Side-chain replacements in an antibody Fv against a bacterial aminotransferase

Target sequence: PGTHGSTFGGNPLAIAISTAALDVLKDEQLVERSERLGSFLLKALLQLKHPSIKEIRGSGLFIGIELNTDAAPFVDQLIQRGILCKDTHRTIIRLSPPLVIDKEEINQIVAAFQDVFKN

Starting Fv: VH: EVQLVESGGGVVQPGGSLRLSCAASGFTFSDYLMHWVRQAPGKGLEWVSVITFNGRLKYYADSVKGRFSISRDDSKNSLYLQMNSLRTEDTALYYCAKGLTGVGSGIIPDLGAMAVWGQGTTVTVSS VL: QSVLTQPPSASGTPGQRVTISCSGSSSNIGGRYVNWYQQLPGTAPKLLIYSNSKRPSGVPDRFSGSKSGTSASLAISGLQSEDEADYYCAAVDSNLRTVFGGGTKLTVL

A model of the two together, with the target as the first chain:
Amino acid sequence: PGTHGSTFGGNPLAIAISTAALDVLKDEQLVERSERLGSFLLKALLQLKHPSIKEIRGSGLFIGIELNTDAAPFVDQLIQRGILCKDTHRTIIRLSPPLVIDKEEINQIVAAFQDVFKN
Amino acid sequence: EVQLVESGGGVVQPGGSLRLSCAASGFTFSDYLMHWVRQAPGKGLEWVSVITFNGRLKYYADSVKGRFSISRDDSKNSLYLQMNSLRTEDTALYYCAKGLTGVGSGIIPDLGAMAVWGQGTTVTVSS
Amino acid sequence: QSVLTQPPSASGTPGQRVTISCSGSSSNIGGRYVNWYQQLPGTAPKLLIYSNSKRPSGVPDRFSGSKSGTSASLAISGLQSEDEADYYCAAVDSNLRTVFGGGTKLTVL
């Protein structure tokens, strides 16, 4: 704007536009990161070789693991290992890590699943 | 505003029973681990019990195992503690506490972190 | 007596830095997160530090936590009179059971 120094902060439209633009950029970076890390998580989970696993599907960080048996016993074992997930429709494990998850935390999720779904 | 309000405390004789309740509001109750913690007069904190969000896993301090039973009713946003065979050493202020991390995160969260506490309900066991 | 050992008391003067220790074992602190709680007189405990060193919203940054091996520490810098309280460390064992330290009464002189 055409103002100087401290009066620069007196232009509410310019401040509002700048703030909104920064929020949009932060949101887009989090979405891209979520899709990348979700793909990494899904790829790692697809390596599980357990006879009870029927199908593993994902979109971003939202992951569904469908079993050919009741999910509840597996969910409870995962909870005991610190993975807060739910069973739904009797046979599905739902997993929705937060957008700010890092790769080390994803590796910990994968390790817990490997332990619970070990032959 | 997350609120937890305990009730059901009172005075009972040794061997008696009480049922504590904790009414929860301001959050999706069914997504969180819930805890009971007690504090005897002039003493420190003693964890009593936890129940998972799905209600299937329940853990107890050794001092109360076999005598206390934790439960939850998600339709009423309520946590309960059934206390049987009460002893004088069970005399304490009993707090209800909400876990920090909600279900669905899929990370290894801090399962022991108790983010919000009620003000407590007093249980006195004396003859 | 308590599974986690804390000094029963600590003291400092306003503006000083005070640390409160918490000693445990490989089955609790060594393998799990440490939490700290502040309990002001006559009030319910308040979560002060979680996941060893993280602060919930509203907790000033002069409170800090750390963990090394089977021990943890709470540090309070810039000590203020309102910091006078009981402080408890806590950890979860391998069976989702929480253990508390015996508590430390902090006096601000």

The target is a bacterial pyridoxal phosphate-dependent enzyme with the class III aminotransferase fold. Every structure and outcome here is a model's prediction, and none comes from experiment. Binder residues are marked VH or VL, unmarked residues belong to the target, and numbering runs sequentially along each chain.

The starting Fv sets CDR-H2 against a helix bearing Ala72, Asp76, Ile79 and Gln80. CDR-H3 covers the adjoining loop at Gly82 and Leu84 and reaches Glu105 on another helix. On a nearby strand, Lys86 and Asp87 form salt bridges with VH Asp31 and VH Arg56, respectively. Each candidate is compared with its parent, the best design so far.

The first candidate combines VH p.Phe53Tyr in CDR-H2 with VH p.Ser105Ala in CDR-H3. Carrying both, the Fv is predicted to bind better than the parent. The tyrosine keeps the ring's packing against Ile79 and Leu84 and adds a hydrogen bond to the Cys85 backbone. VH position 105, previously without a steady contact, now bonds backbone to backbone with Leu84, while VH Thr101 leaves that residue. Either replacement could account for the gain, and both go forward.

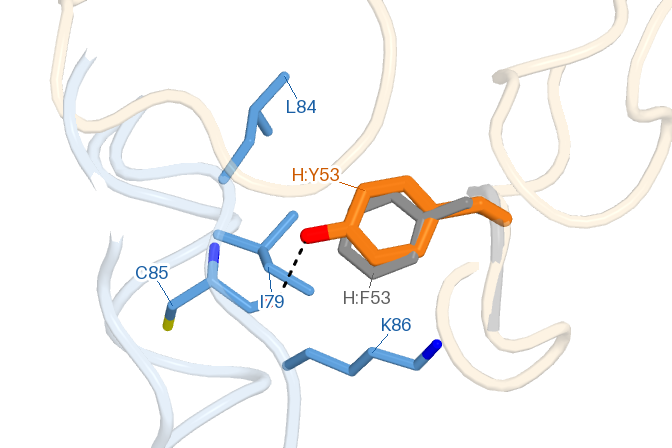
VH p.Phe53Tyr beside Ile79, Leu84, Cys85 and Lys86, with the old side chain gray, the new one orange and target residues blue. Each close-up shows one of several predicted models, with close polar atoms joined by dashes; only those that persist from model to model count as bonds in the text.

In the presence of VH p.Tyr59Asn in CDR-H2, predicted binding appears essentially unaffected. The shorter asparagine loses the tyrosine's hydrogen bond to Gln80, and some CDR-H3 packing on Leu84 and Gln108 also goes. The bond to Gln80 therefore seems dispensable. The parent stays.

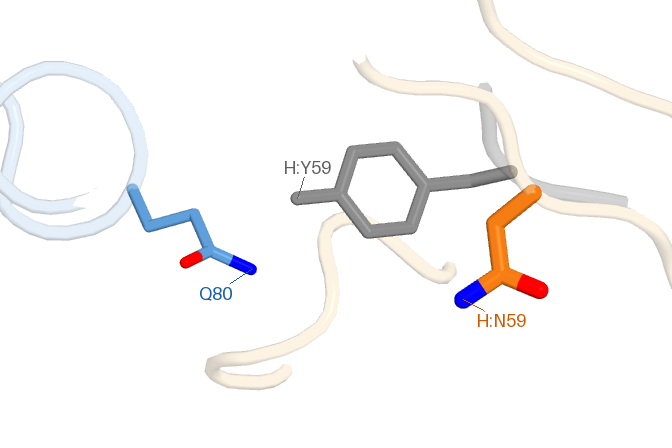
VH p.Tyr59Asn beside Gln80.

For VH p.Tyr59Arg, the computed change in binding is negligible. Arginine is long enough to keep a hydrogen bond to Gln80, although VL Leu96 no longer rests against that residue. The replacement is not kept.

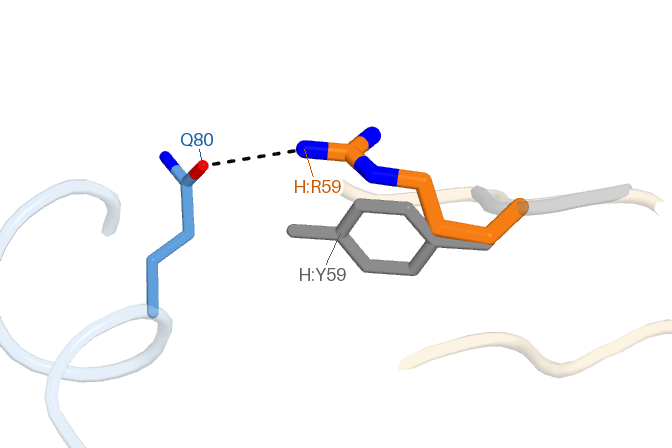
VH p.Tyr59Arg beside Gln80.

Candidate VH p.Ile107Val, in CDR-H3, behaves in the model as an improved binder. In the parent, the isoleucine lies against Pro98 and Ile101. Valine, one carbon smaller, keeps Ile101 and meets Glu105, Gln108 and Ile109, while neighboring VH Ile108 gains a backbone hydrogen bond with Gly82. The smaller side chain may let the loop settle against this helix. This candidate becomes the parent.

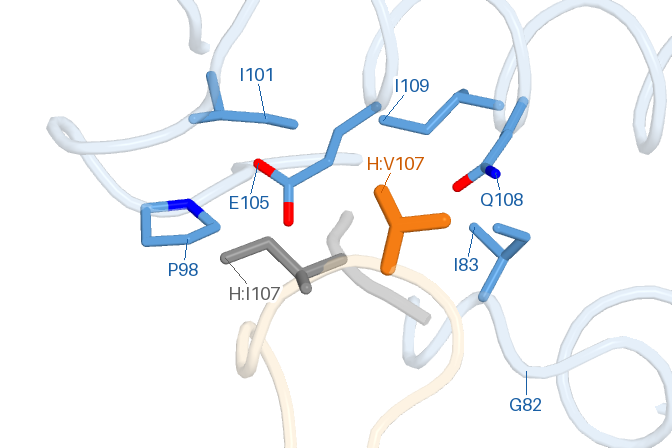
VH p.Ile107Val among Pro98, Ile101, Glu105, Gln108 and Ile109.

The candidate with VH p.Arg56Gly and VH p.Leu57Asn, both in CDR-H2, is predicted to bind far worse. In the parent, the arginine lies along Ala72 and Asp76 and forms salt bridges with Asp76 and Asp87, while the leucine covers Asp76, Ile79 and Gln80. The candidate cannot be placed reliably, so its contacts are unknown. Lost charge and lost nonpolar surface are both plausible causes, and the pair is dropped.

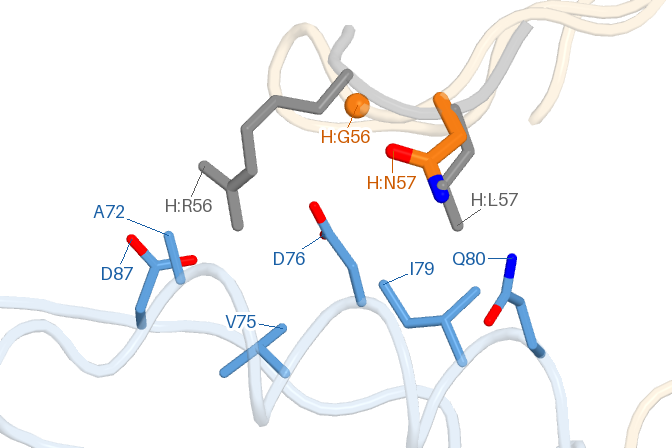
VH p.Arg56Gly and VH p.Leu57Asn laid onto the parent's pose, near Ala72, Asp76, Ile79, Gln80 and Asp87.

Carrying VH p.Tyr53Pro and VH p.Ile108Val, the Fv is impaired in predicted binding. Proline touches Leu84 but gives up Ile79 and the bond to Cys85. The pose shifts, VH position 108 trades its backbone bond with Gly82 for one with Leu84, and CDR-H2 loses hold of Gln80. The missing ring is a plausible cause, but the two effects are not separated. Neither replacement is kept.

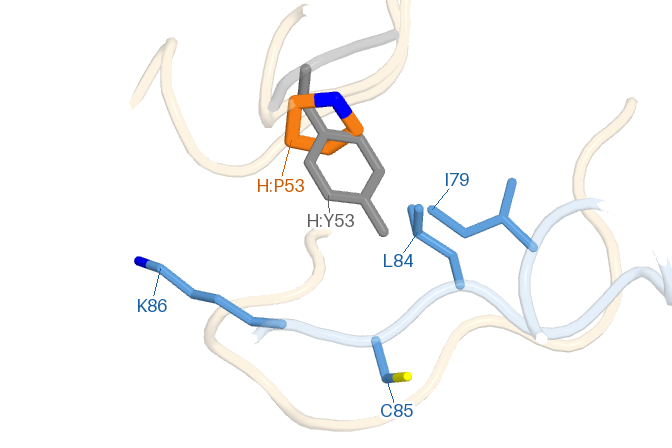
VH p.Tyr53Pro beside Ile79, Leu84, Cys85 and Lys86.

With VH p.Tyr53Ser present, modelled binding appears greatly diminished. Serine makes no lasting target contact, the pose moves, and VH Ile108 loses its bond to Gly82. A hydroxyl on so short a side chain apparently cannot reach Cys85, and little remains to cover Ile79. The parent stays.

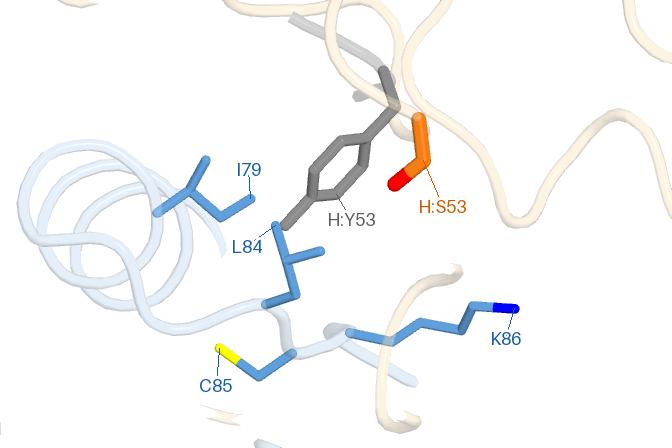
VH p.Tyr53Ser beside Ile79, Leu84, Cys85 and Lys86.

For VL p.Leu96Arg in CDR-L3, the prediction is no appreciable change in binding. Arginine rests on Gln80 as leucine does and adds a hydrogen bond to its backbone, but VH Tyr59 loses its own bond to Gln80. The exchange brings no evident advantage and is not kept.

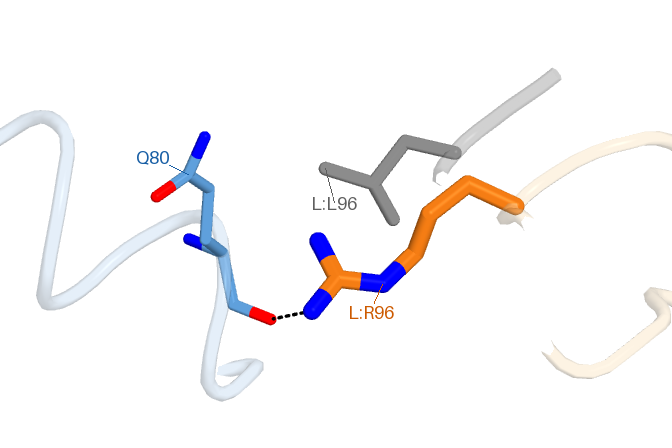
VL p.Leu96Arg beside Gln80.

Candidate VH p.Tyr53Glu is modelled as a severely compromised binder. Glutamate retains contact with Leu84 but loses Ile79 and Cys85, and CDR-H3 loses backbone bonds to Gly82 and Leu84. A carboxylate is probably costly to bury against this nonpolar patch. The tyrosine stays.

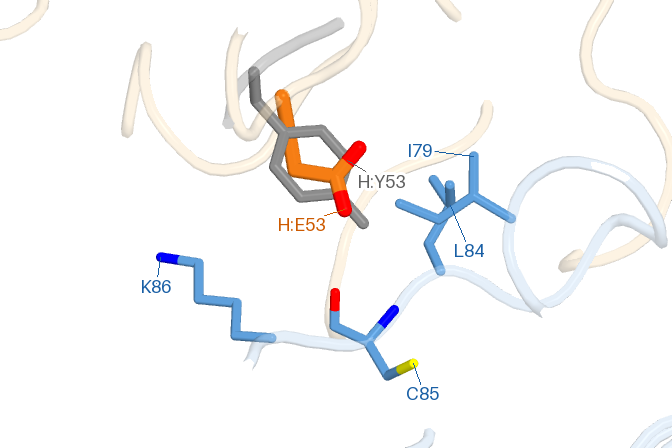
VH p.Tyr53Glu beside Ile79, Leu84, Cys85 and Lys86.

The candidate with VH p.Gly106Asn and VH p.Pro109Asn, both in CDR-H3, is expected to bind about as well as the parent. VH position 106 only grazes the target before and after. VH Asn109 keeps the proline's contacts with Gly82 and Leu84 and adds a backbone bond to Gly82. As the pose shifts, VH Thr101 and VH Val103 reach Leu84, but VH Gly104 and VH Ile108 lose their backbone bonds to the target. Gains and losses seem to cancel, and the parent stays.

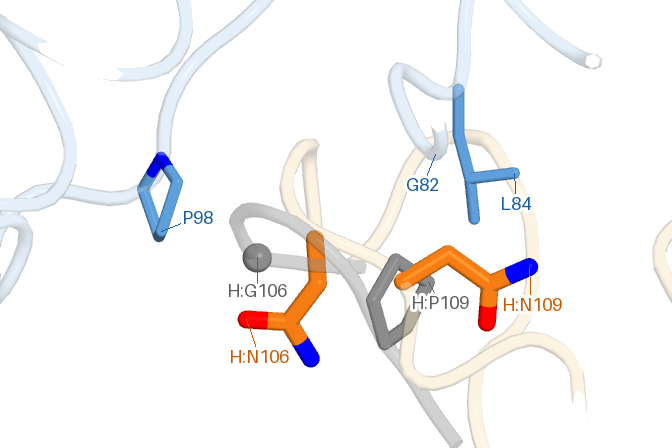
VH p.Gly106Asn and VH p.Pro109Asn near Gly82, Leu84 and Pro98.

Carrying VH p.Arg56Gly alone, the Fv is greatly impaired in predicted binding. Glycine only brushes Asp76, and both salt bridges disappear along with the contact to Ala72. Removing the arginine is thus enough for a large loss even with VH Leu57 intact. The candidate is dropped.

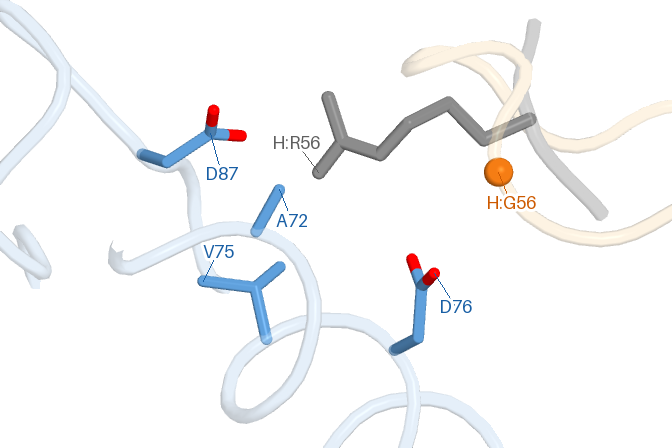
VH p.Arg56Gly near Ala72, Val75, Asp76 and Asp87.

In the presence of VH p.Arg56Lys, computed binding appears sharply diminished. No dependable pose emerges, so there are no new contacts to explain the loss. Since lysine keeps the positive charge, the likely requirement is arginine's longer reach and broad guanidinium group, which can engage Asp76 and Asp87 together. The arginine stays.

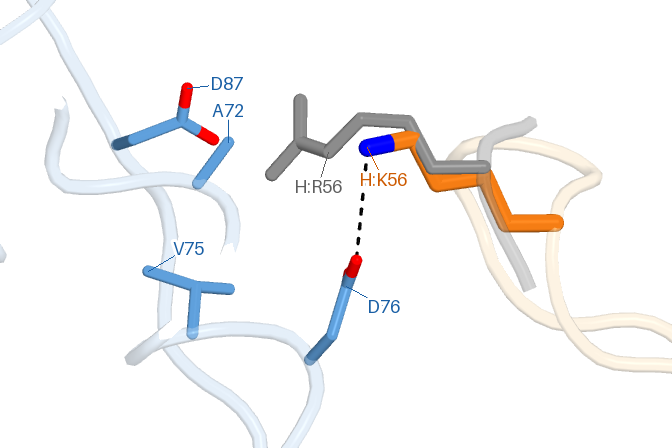
VH p.Arg56Lys near Ala72, Val75, Asp76 and Asp87.

For VH p.Tyr53Leu, the predicted change in binding is a decrease. Leucine touches Ile79 and Lys86 but loses Leu84 and cannot make the side-chain bond to Cys85. VH Gly104 also loses its bond to Leu84. Nonpolar bulk seems to supply only part of what tyrosine offers, and the parent stays.

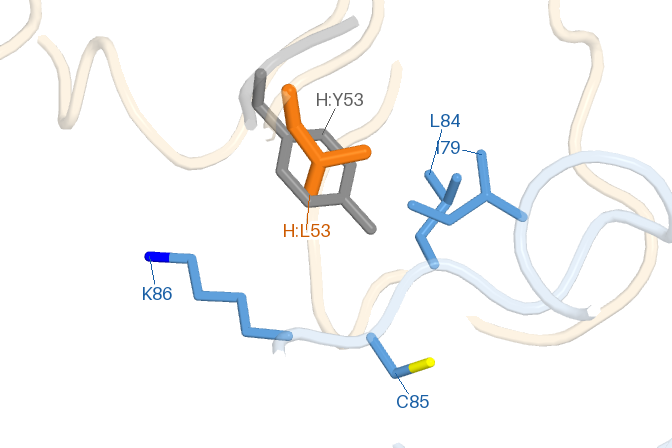
VH p.Tyr53Leu beside Ile79, Leu84, Cys85 and Lys86.

Candidate VH p.Pro109Ala behaves in the prediction as an improved binder. Alanine, which unlike proline has a backbone NH, bonds to the Gly82 backbone while still touching Leu84. The pose shifts: VH Val107 bonds to the Leu84 backbone and leaves Glu105, VH Thr101 and VH Val103 close onto Leu84, and the backbone bonds from VH Gly104 and VH Ile108 go.

The earlier asparagine pair makes a similar bond to Gly82 without a gain, so that bond alone is not the explanation. Alanine's small size may suit the rearranged loop better, or VH Asn106 may offset a benefit in that pair. The alanine candidate becomes the parent.

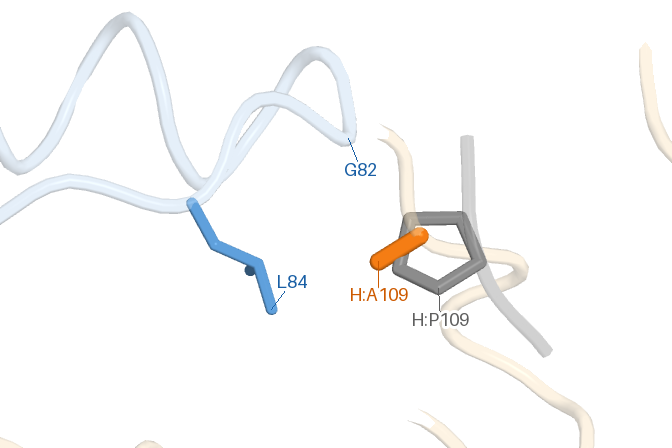
VH p.Pro109Ala beside Gly82 and Leu84.

The VH p.Tyr53Ile candidate is predicted to bind worse than this parent. Isoleucine holds Ile79 but loses Leu84 and the bond to Cys85, and a new contact between VH Thr52 and Ile79 apparently does not compensate. Like leucine, it seems unable to span the patch that the ring covers. It is not kept.

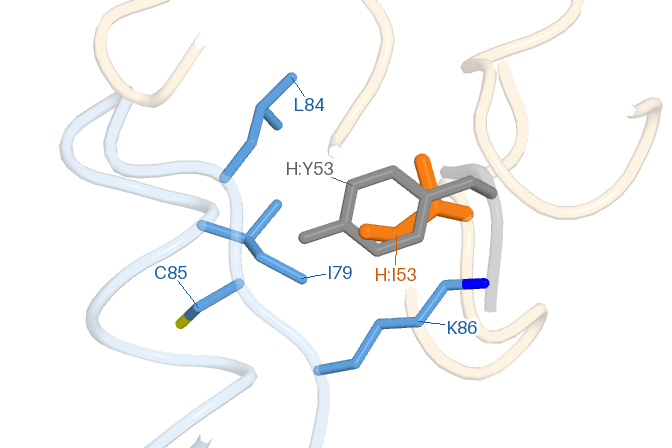
VH p.Tyr53Ile beside Ile79, Leu84, Cys85 and Lys86.

The best design overall carries VH p.Phe53Tyr, VH p.Ser105Ala, VH p.Ile107Val and VH p.Pro109Ala. It is predicted to bind far better than the starting Fv, and its interface is modelled with confidence.

Final Fv: VH: EVQLVESGGGVVQPGGSLRLSCAASGFTFSDYLMHWVRQAPGKGLEWVSVITYNGRLKYYADSVKGRFSISRDDSKNSLYLQMNSLRTEDTALYYCAKGLTGVGAGVIADLGAMAVWGQGTTVTVSS VL: QSVLTQPPSASGTPGQRVTISCSGSSSNIGGRYVNWYQQLPGTAPKLLIYSNSKRPSGVPDRFSGSKSGTSASLAISGLQSEDEADYYCAAVDSNLRTVFGGGTKLTVL

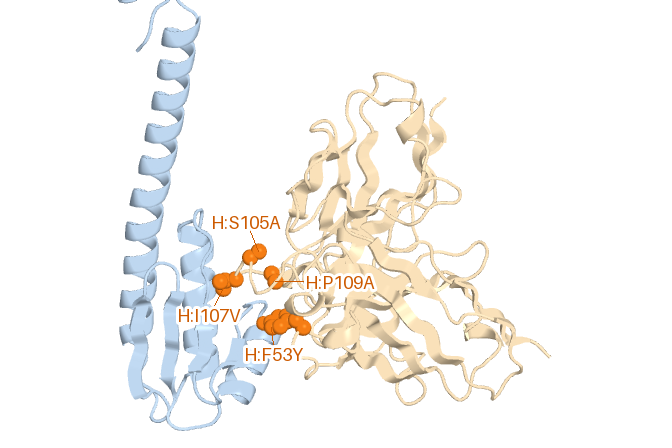
The whole final complex, with the target pale blue, the binder pale orange and side chains that differ from the start as orange spheres.

Against this target, the predictions favor two anchors in CDR-H2. VH position 56 needs arginine to bridge Asp76 and Asp87, and both glycine and lysine are very costly. VH position 53 does best with tyrosine, which covers Ile79 and Leu84 and bonds to the Cys85 backbone. Leucine or isoleucine there weakens predicted binding, and serine or glutamate weakens it far more.

In CDR-H3, the predictions favor compact nonpolar residues, valine at VH 107 and alanine at VH 109, with their backbones paired to Leu84 and Gly82 and the valine resting on Leu95, Pro97 and Ile109. VH Ala105 and the salt bridge from VH Asp31 to Lys86 are retained but not tested on their own. Around Gln80, VH 59 and VL 96 tolerate the replacements tried without gaining from them. The changes to avoid are those that give up the arginine at the acidic pair or the aromatic ring on the nonpolar patch.